The target is a STAS/SEC14 domain-containing protein from Cytophagales.

Target sequence: MIVFENSFIFLDYDEEQSLVMFVYKPETTAHMTDEQFQENMRQYADIVEQNKPTRLIVDNRELRYTIIPEMQDWVSQEIAPRTTALKKLAFIVSKDLFAQVSMEQMMEEKAVSEVYNVRYFDSFDEAKIWVFAKD

Starting minibinder sequence: QDFARRVIEDAEEDYDEFVYELSNVGGDEDEVEEFRERFRELFEYFIEKVEKIEEEGEDEEEEIRDEKIRKYVARFFQFLRKIARRFKRNQ

Computed backbone of the complex, before any changes:
Amino acid sequence: MIVFENSFIFLDYDEEQSLVMFVYKPETTAHMTDEQFQENMRQYADIVEQNKPTRLIVDNRELRYTIIPEMQDWVSQEIAPRTTALKKLAFIVSKDLFAQVSMEQMMEEKAVSEVYNVRYFDSFDEAKIWVFAKD
Amino acid sequence: QDFARRVIEDAEEDYDEFVYELSNVGGDEDEVEEFRERFRELFEYFIEKVEKIEEEGEDEEEEIRDEKIRKYVARFFQFLRKIARRFKRNQ
């Protein structure tokens, strides 16, 4: 069920599957400001804190925003501590090199990489198979 | 004040060297030009942030402000180098 939506993203929560989907929309994310990125991340953190899902799929295929190091640090400090219920994070890669490299750098930070099992996929189907696979 | 300016000047030299290397990468000229434009925008954003750190730190001790700038610059150039390597690899 979609639990949040704006012009940049939608967030879908499936309680039975213990899954949040975080989806970037086409055409709008290239113009997303740092402040809009932060607001979107706060909404995501609220949903994860409230519902405590164990699985996340992030669909970055339409992501064109570059997460600069200042914003990566902000996520590590202000968002990651709020989302520790998550165990498996599947990212569907962006075709935008800047967005994808910045996302990877952010997820490699020690405060993030030590908490989550993170993997990258070229498709939703591959991401879904992995995120539901038994450990 | 002079520290931030020196940092920016050093960064501009590194940036110029990288842009020159892009002319030698080969591949699709339209892709290289699009990458160069995006990279330039990111670099300009970097300059604005260094200036902002200096401006917001006017009330701080010079050593504390300069250390913030030094850390920011190091982190940002690590990021720029990763992007550049990935682009060259993809060509």

All structures and binding changes here are computed by a structure prediction model, not measured.

Trial 1: What does R38F/I83F do to the starting design?

Prediction: It is expected to hurt binding severely. In the parent, the binder's Arg38 (helix 2) hydrogen-bonds to the target's Thr66, forms a salt bridge with Asp96 and rests against Phe98, while Ile83 (helix 3) touches Phe98 and Val101. The variant cannot be placed reliably. New rings may crowd the target's Phe98, but neither replacement can be blamed alone.

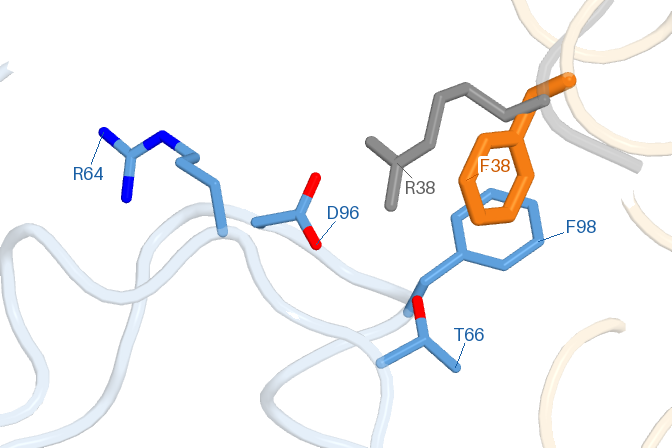
R38F, overlaid on the parent's pose near the target's Thr66, Asp96 and Phe98, with the old side chain gray, the new one orange and target residues blue. Throughout, dashed lines are the polar contacts of just the one model drawn; a bond that most other predictions lack is treated as absent in the text.

Trial 2: What about R38K?

Prediction: The replacement is predicted to be neutral. Lysine keeps the salt bridge to the target's Asp96 and the contact with Phe98. It loses the hydrogen bond to Thr66, which therefore seems dispensable. The parent stays.

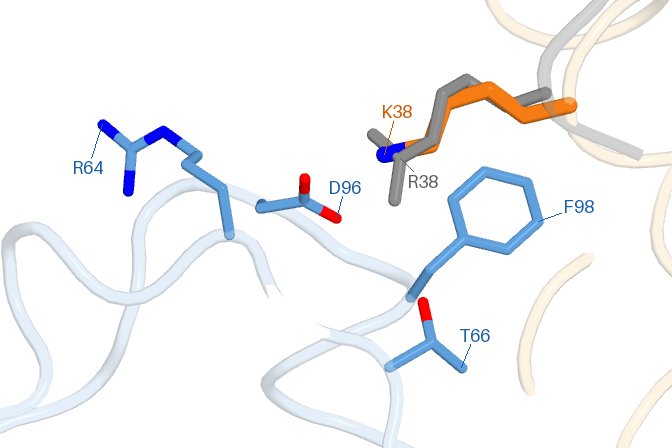
R38K beside the target's Thr66, Asp96 and Phe98.

Trial 3: How does E51K/K71Y fare?

Prediction: The pair is predicted to improve binding and becomes the parent. Position 51, in helix 2, makes no lasting contact with the target as either residue. In helix 3, Lys71 had none either, but Tyr71 hydrogen-bonds to the target's Asp73. That bond is a plausible source of the gain, though the charge reversal at 51 could also contribute.

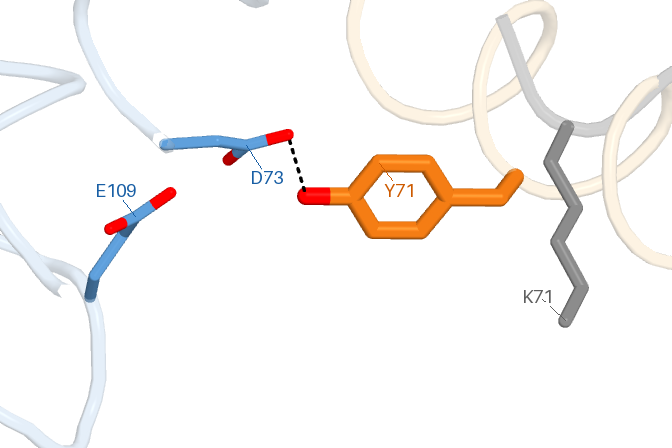
K71Y with the target's Asp73 and Glu109.

Trial 4: What happens with R75F?

Prediction: The variant ranks lower and is dropped. From helix 3, the binder's Arg75 forms salt bridges with the target's Asp73 and Glu109, hydrogen-bonds to Gln72, makes a backbone hydrogen bond with Gln105 and lies against Pro69. Phenylalanine touches Pro69 and Gln105 but loses the polar bonds, and a new hydrogen bond from the binder's Lys82 to Gln105 does not make up for them. This acidic patch appears to favor a long, positive hydrogen-bond donor.

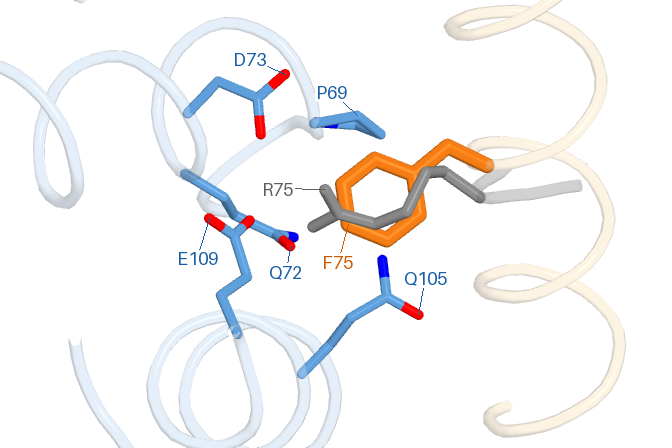
R75F among the target's Pro69, Gln72, Asp73, Gln105 and Glu109.

Trial 5: Does R5E change anything?

Prediction: Predicted binding is essentially unchanged, and the parent is retained. Position 5 lies in helix 1, where neither arginine nor glutamate engages the target. Elsewhere, the binder's Phe79 picks up a contact with the target's Pro69, to no apparent benefit.

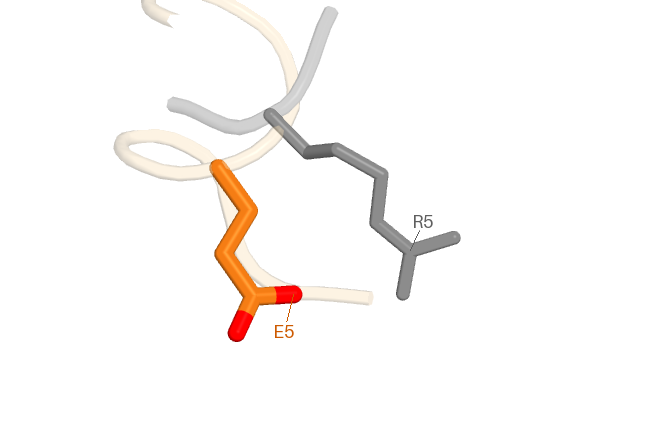
R5E, with no target residue near enough to draw.

Trial 6: What is the effect of Y71H/I83R?

Prediction: The pair is predicted to be strongly deleterious and is discarded. No dependable complex emerges. The replacements remove the tyrosine that bonded to the target's Asp73 and put a charge where Ile83 met the target's Phe98 and Val101. Burying arginine against those nonpolar residues is probably costly, although its effect is not separated from that of His71.

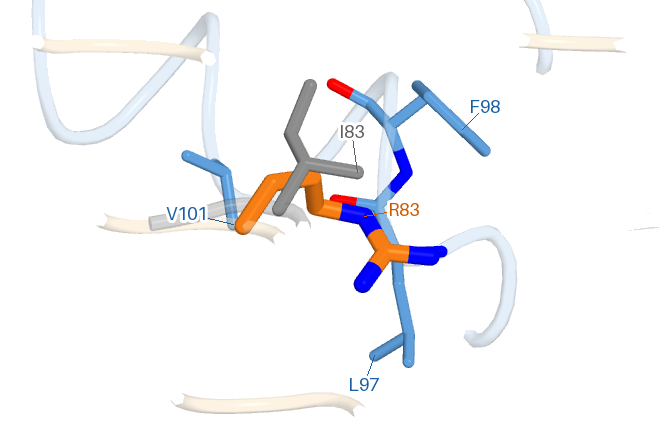
I83R near the target's Leu97, Phe98 and Val101.

Trial 7: How does F76Y/I83M compare with the parent?

Prediction: It ranks about level and is not adopted. In helix 3, Tyr76 keeps the phenylalanine's contact with the target's Pro69 and adds packing and a hydrogen bond to Glu70, while the binder's Tyr45 loses its own bond to Glu70. The binder's Tyr72 gains contacts with Pro69 and Asp73. Met83 covers the target's Phe98 and Val101 as isoleucine did, suggesting that a flexible nonpolar chain also fits there.

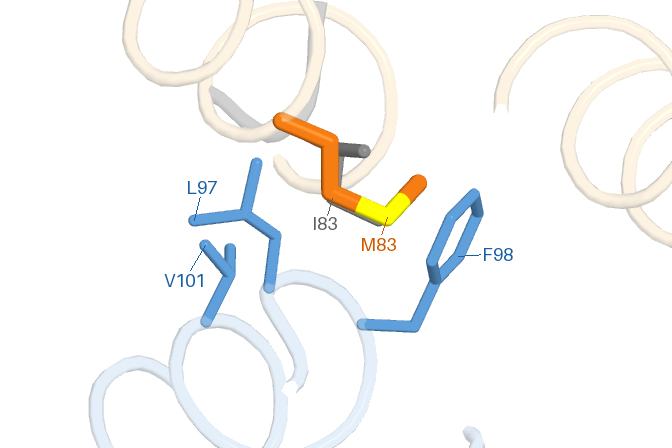
I83M beside the target's Leu97, Phe98 and Val101.

Trial 8: What does F79L do?

Prediction: This replacement is expected to help binding and is carried forward. Leucine, in helix 3, keeps the contacts with the target's Val101 and Ser102 and gives up the one with Thr66. Helix 2 changes partners too: the binder's Tyr45 trades its hydrogen bond to Glu70 for one to Asp34, and Lys49 gains a salt bridge to Asp34 and a contact with Ile68. The smaller side chain may let both helices settle more comfortably on the target.

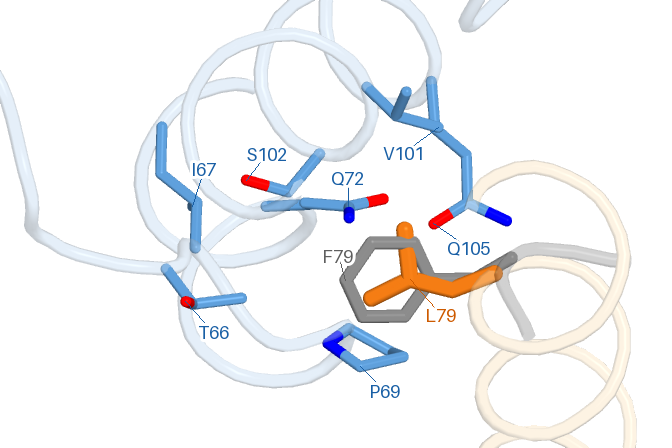
F79L with target residues including Thr66, Val101 and Ser102.

Trial 9: What follows from I83L?

Prediction: Binding is expected to stay about the same, so Ile83 remains. Leucine keeps the contacts with the target's Phe98 and Val101 and also reaches Leu97. A medium-sized nonpolar chain seems to suffice here, whatever its branching.

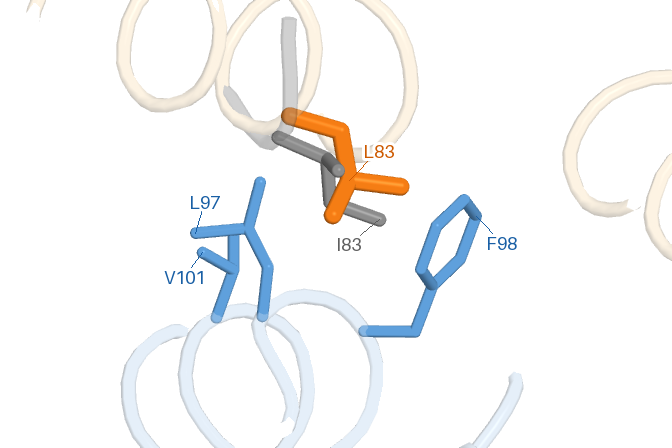
I83L next to the target's Leu97, Phe98 and Val101.

Trial 10: How does R86L/N90D rank?

Prediction: It ranks alongside the parent, which stays. Near the end of helix 3, Leu86 keeps the arginine's contact with the target's Leu97 but loses Val101 and the salt bridge to Glu104. Position 90 only grazes Leu97, before and after. The binder's Lys82 takes over the pairing with Glu104, and its Arg38 bonds to the backbone of the target's Arg64. These gains may offset the losses, which include the links from the binder's Tyr45 and Lys49 to Asp34.

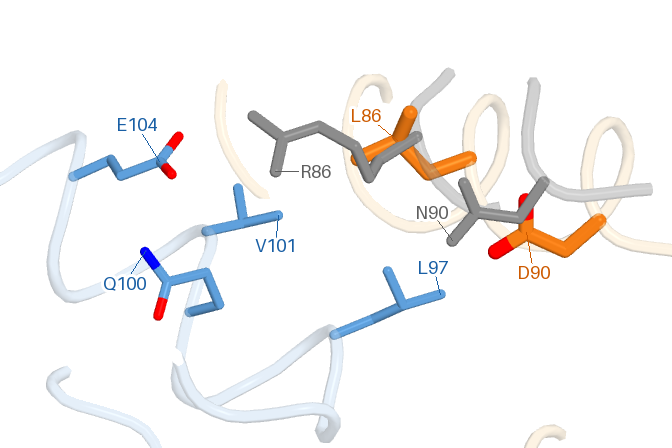
R86L/N90D near the target's Leu97, Val101 and Glu104.

Trial 11: What happens with L79A/I83E?

Prediction: The pair is predicted to impair binding greatly and is rejected. The model finds no convincing placement. Alanine probably leaves a gap where Leu79 met the target's Val101 and Ser102, while glutamate brings a charge to the nonpolar surface of Phe98 and Val101. Either or both could be responsible.

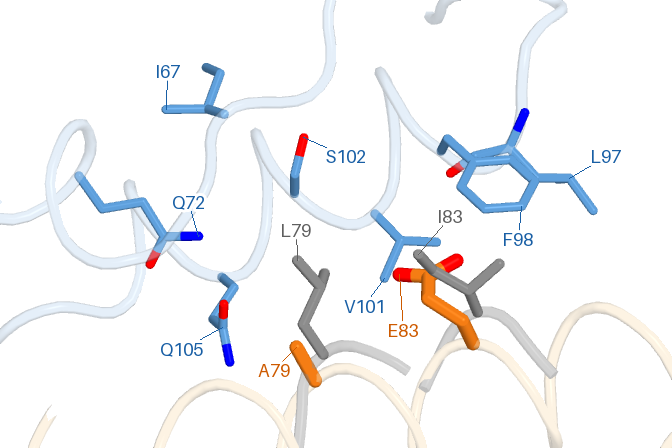
L79A/I83E, overlaid on the parent's pose near the target's Phe98, Val101 and Ser102.

Trial 12: Does K82R make a difference?

Prediction: No appreciable change in binding is predicted, and Lys82 stays. That helix 3 lysine touches the target's Val101 and pairs with Glu108. Arginine does the same, adds a salt bridge to Glu104 and touches Gln105, which the binder's Arg75 stops packing against. Extra charge pairing may bring little at a site that water can probably reach.

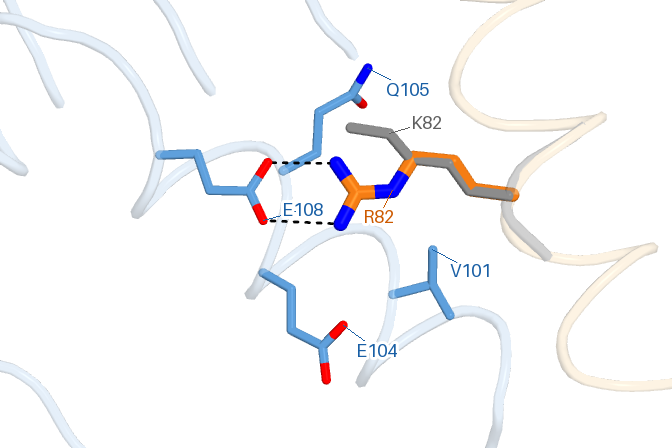
K82R with the target's Val101, Glu104, Gln105 and Glu108.

Trial 13: What about R38E?

Prediction: This is predicted to be neutral, leaving the parent in place. Glutamate swaps the salt bridge with the target's Asp96 for a close approach of like charges, yet still rests on Phe98. Since arginine, lysine and glutamate all serve, the chain's contact with Phe98 may matter more than the charge at its tip.

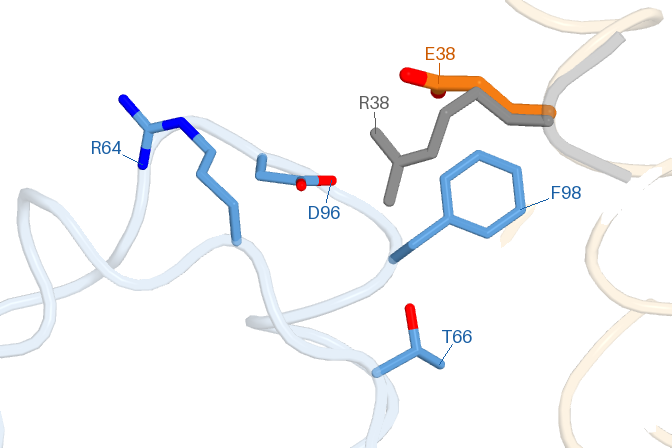
R38E beside the target's Asp96 and Phe98.

Trial 14: What is the effect of R75H/L79T?

Prediction: The pair is expected to hurt binding and is not kept. His75 retains only the contact with the target's Pro69, losing the arginine's bonds to Gln72, Gln105 and Glu109. Thr79 touches Ser102 and hydrogen-bonds to Gln105 but no longer reaches Val101. The loss of arginine's polar network echoes R75F, though the smaller, more polar threonine may share the blame.

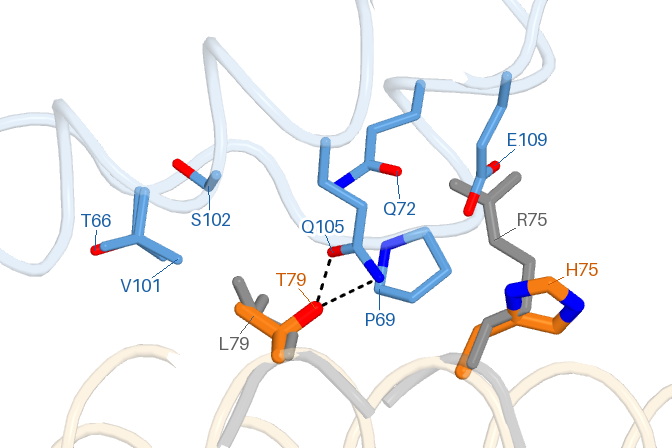
R75H/L79T among the target's Pro69, Gln72, Val101, Ser102, Gln105 and Glu109.

Trial 15: How does F39W/R86M fare?

Prediction: It ranks lower, so the parent stands. Trp39, in helix 2, touches the target's Phe98 as phenylalanine did. Met86 keeps Leu97 but loses Val101 and Glu104. The binder's Lys82 switches from Glu108 to Glu104, Arg38 gains a bond to Thr66, and Lys49 loses Asp34 and Ile68. Because leucine at 86 shed the same contacts in a neutral variant, the bulkier tryptophan is a suspect, but the contacts do not settle the cause.

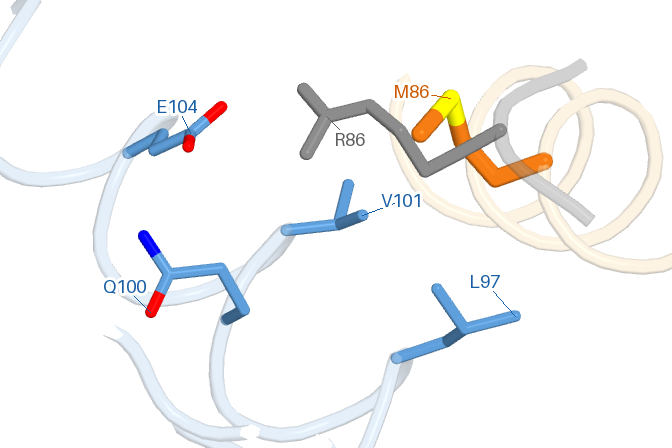
R86M near the target's Leu97, Val101 and Glu104.

Trial 16: What does Y72L do?

Prediction: It is predicted to be beneficial and becomes the parent. The binder's Tyr72, in helix 3, lay against the target's Pro69, Glu70 and Asp73 and hydrogen-bonded to Asp73. Leucine keeps only Pro69 and Glu70. A compact nonpolar chain may fit better against the proline, but the contacts alone do not explain the gain.

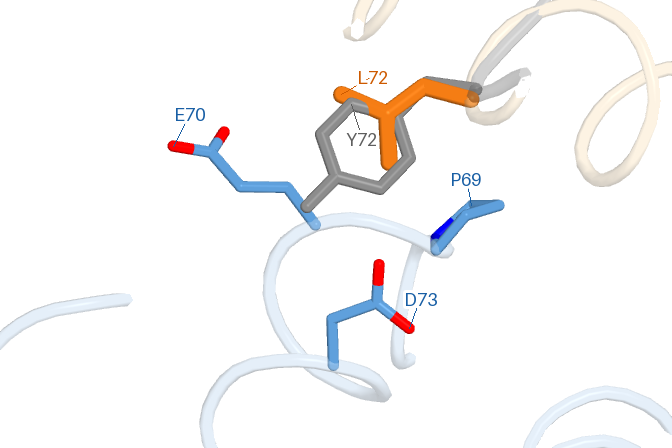
Y72L with the target's Pro69, Glu70 and Asp73.

The best design carries E51K/K71Y/Y72L/F79L. It ranks far higher than the starting design, and its interface is predicted with confidence.

Final sequence: QDFARRVIEDAEEDYDEFVYELSNVGGDEDEVEEFRERFRELFEYFIEKVKKIEEEGEDEEEEIRDEKIRYLVARFFQLLRKIARRFKRNQ

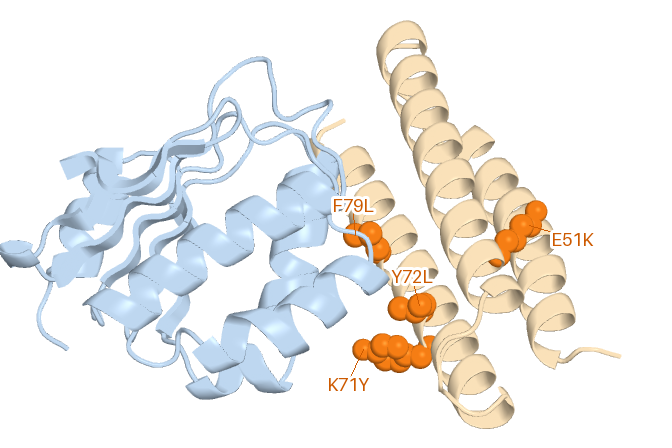
The whole final complex, with the target pale blue, the binder pale orange and side chains that differ from the start as orange spheres.

What does this target want from a binder?

The predictions favor nonpolar cover for the target's Leu97, Phe98 and Val101, supplied by the binder's Phe35, Phe39, Leu42, Ile83 and Phe87. Position 83 accepts isoleucine, leucine or methionine. Phenylalanine, arginine and glutamate are best avoided there, since each accompanied a large predicted loss, though always with a second replacement. At 79, facing the target's Val101 and Ser102, leucine is preferred to phenylalanine, and variants containing alanine or threonine rank lower.

Around the target's Ile68 and Pro69, the best design uses Phe46, Phe76 and Leu72, with leucine favored over tyrosine at 72. The binder's Tyr45 and Lys49 bond to the target's Asp34. Tyr71 arrived with Lys51 in a predicted improvement, but neither is among the final contacts.

Among the charged positions, the predictions most clearly favor keeping the binder's Arg75, which reaches the target's Gln72, Gln105 and Glu109. The others appear more forgiving: 82 takes lysine or arginine opposite the target's Glu108, 86 can give up its salt bridge to Glu104 in at least one setting, and 38 tolerates either charge. Overall, the predictions favor well-fitted nonpolar side chains and the network around Arg75 over simply adding polar contacts.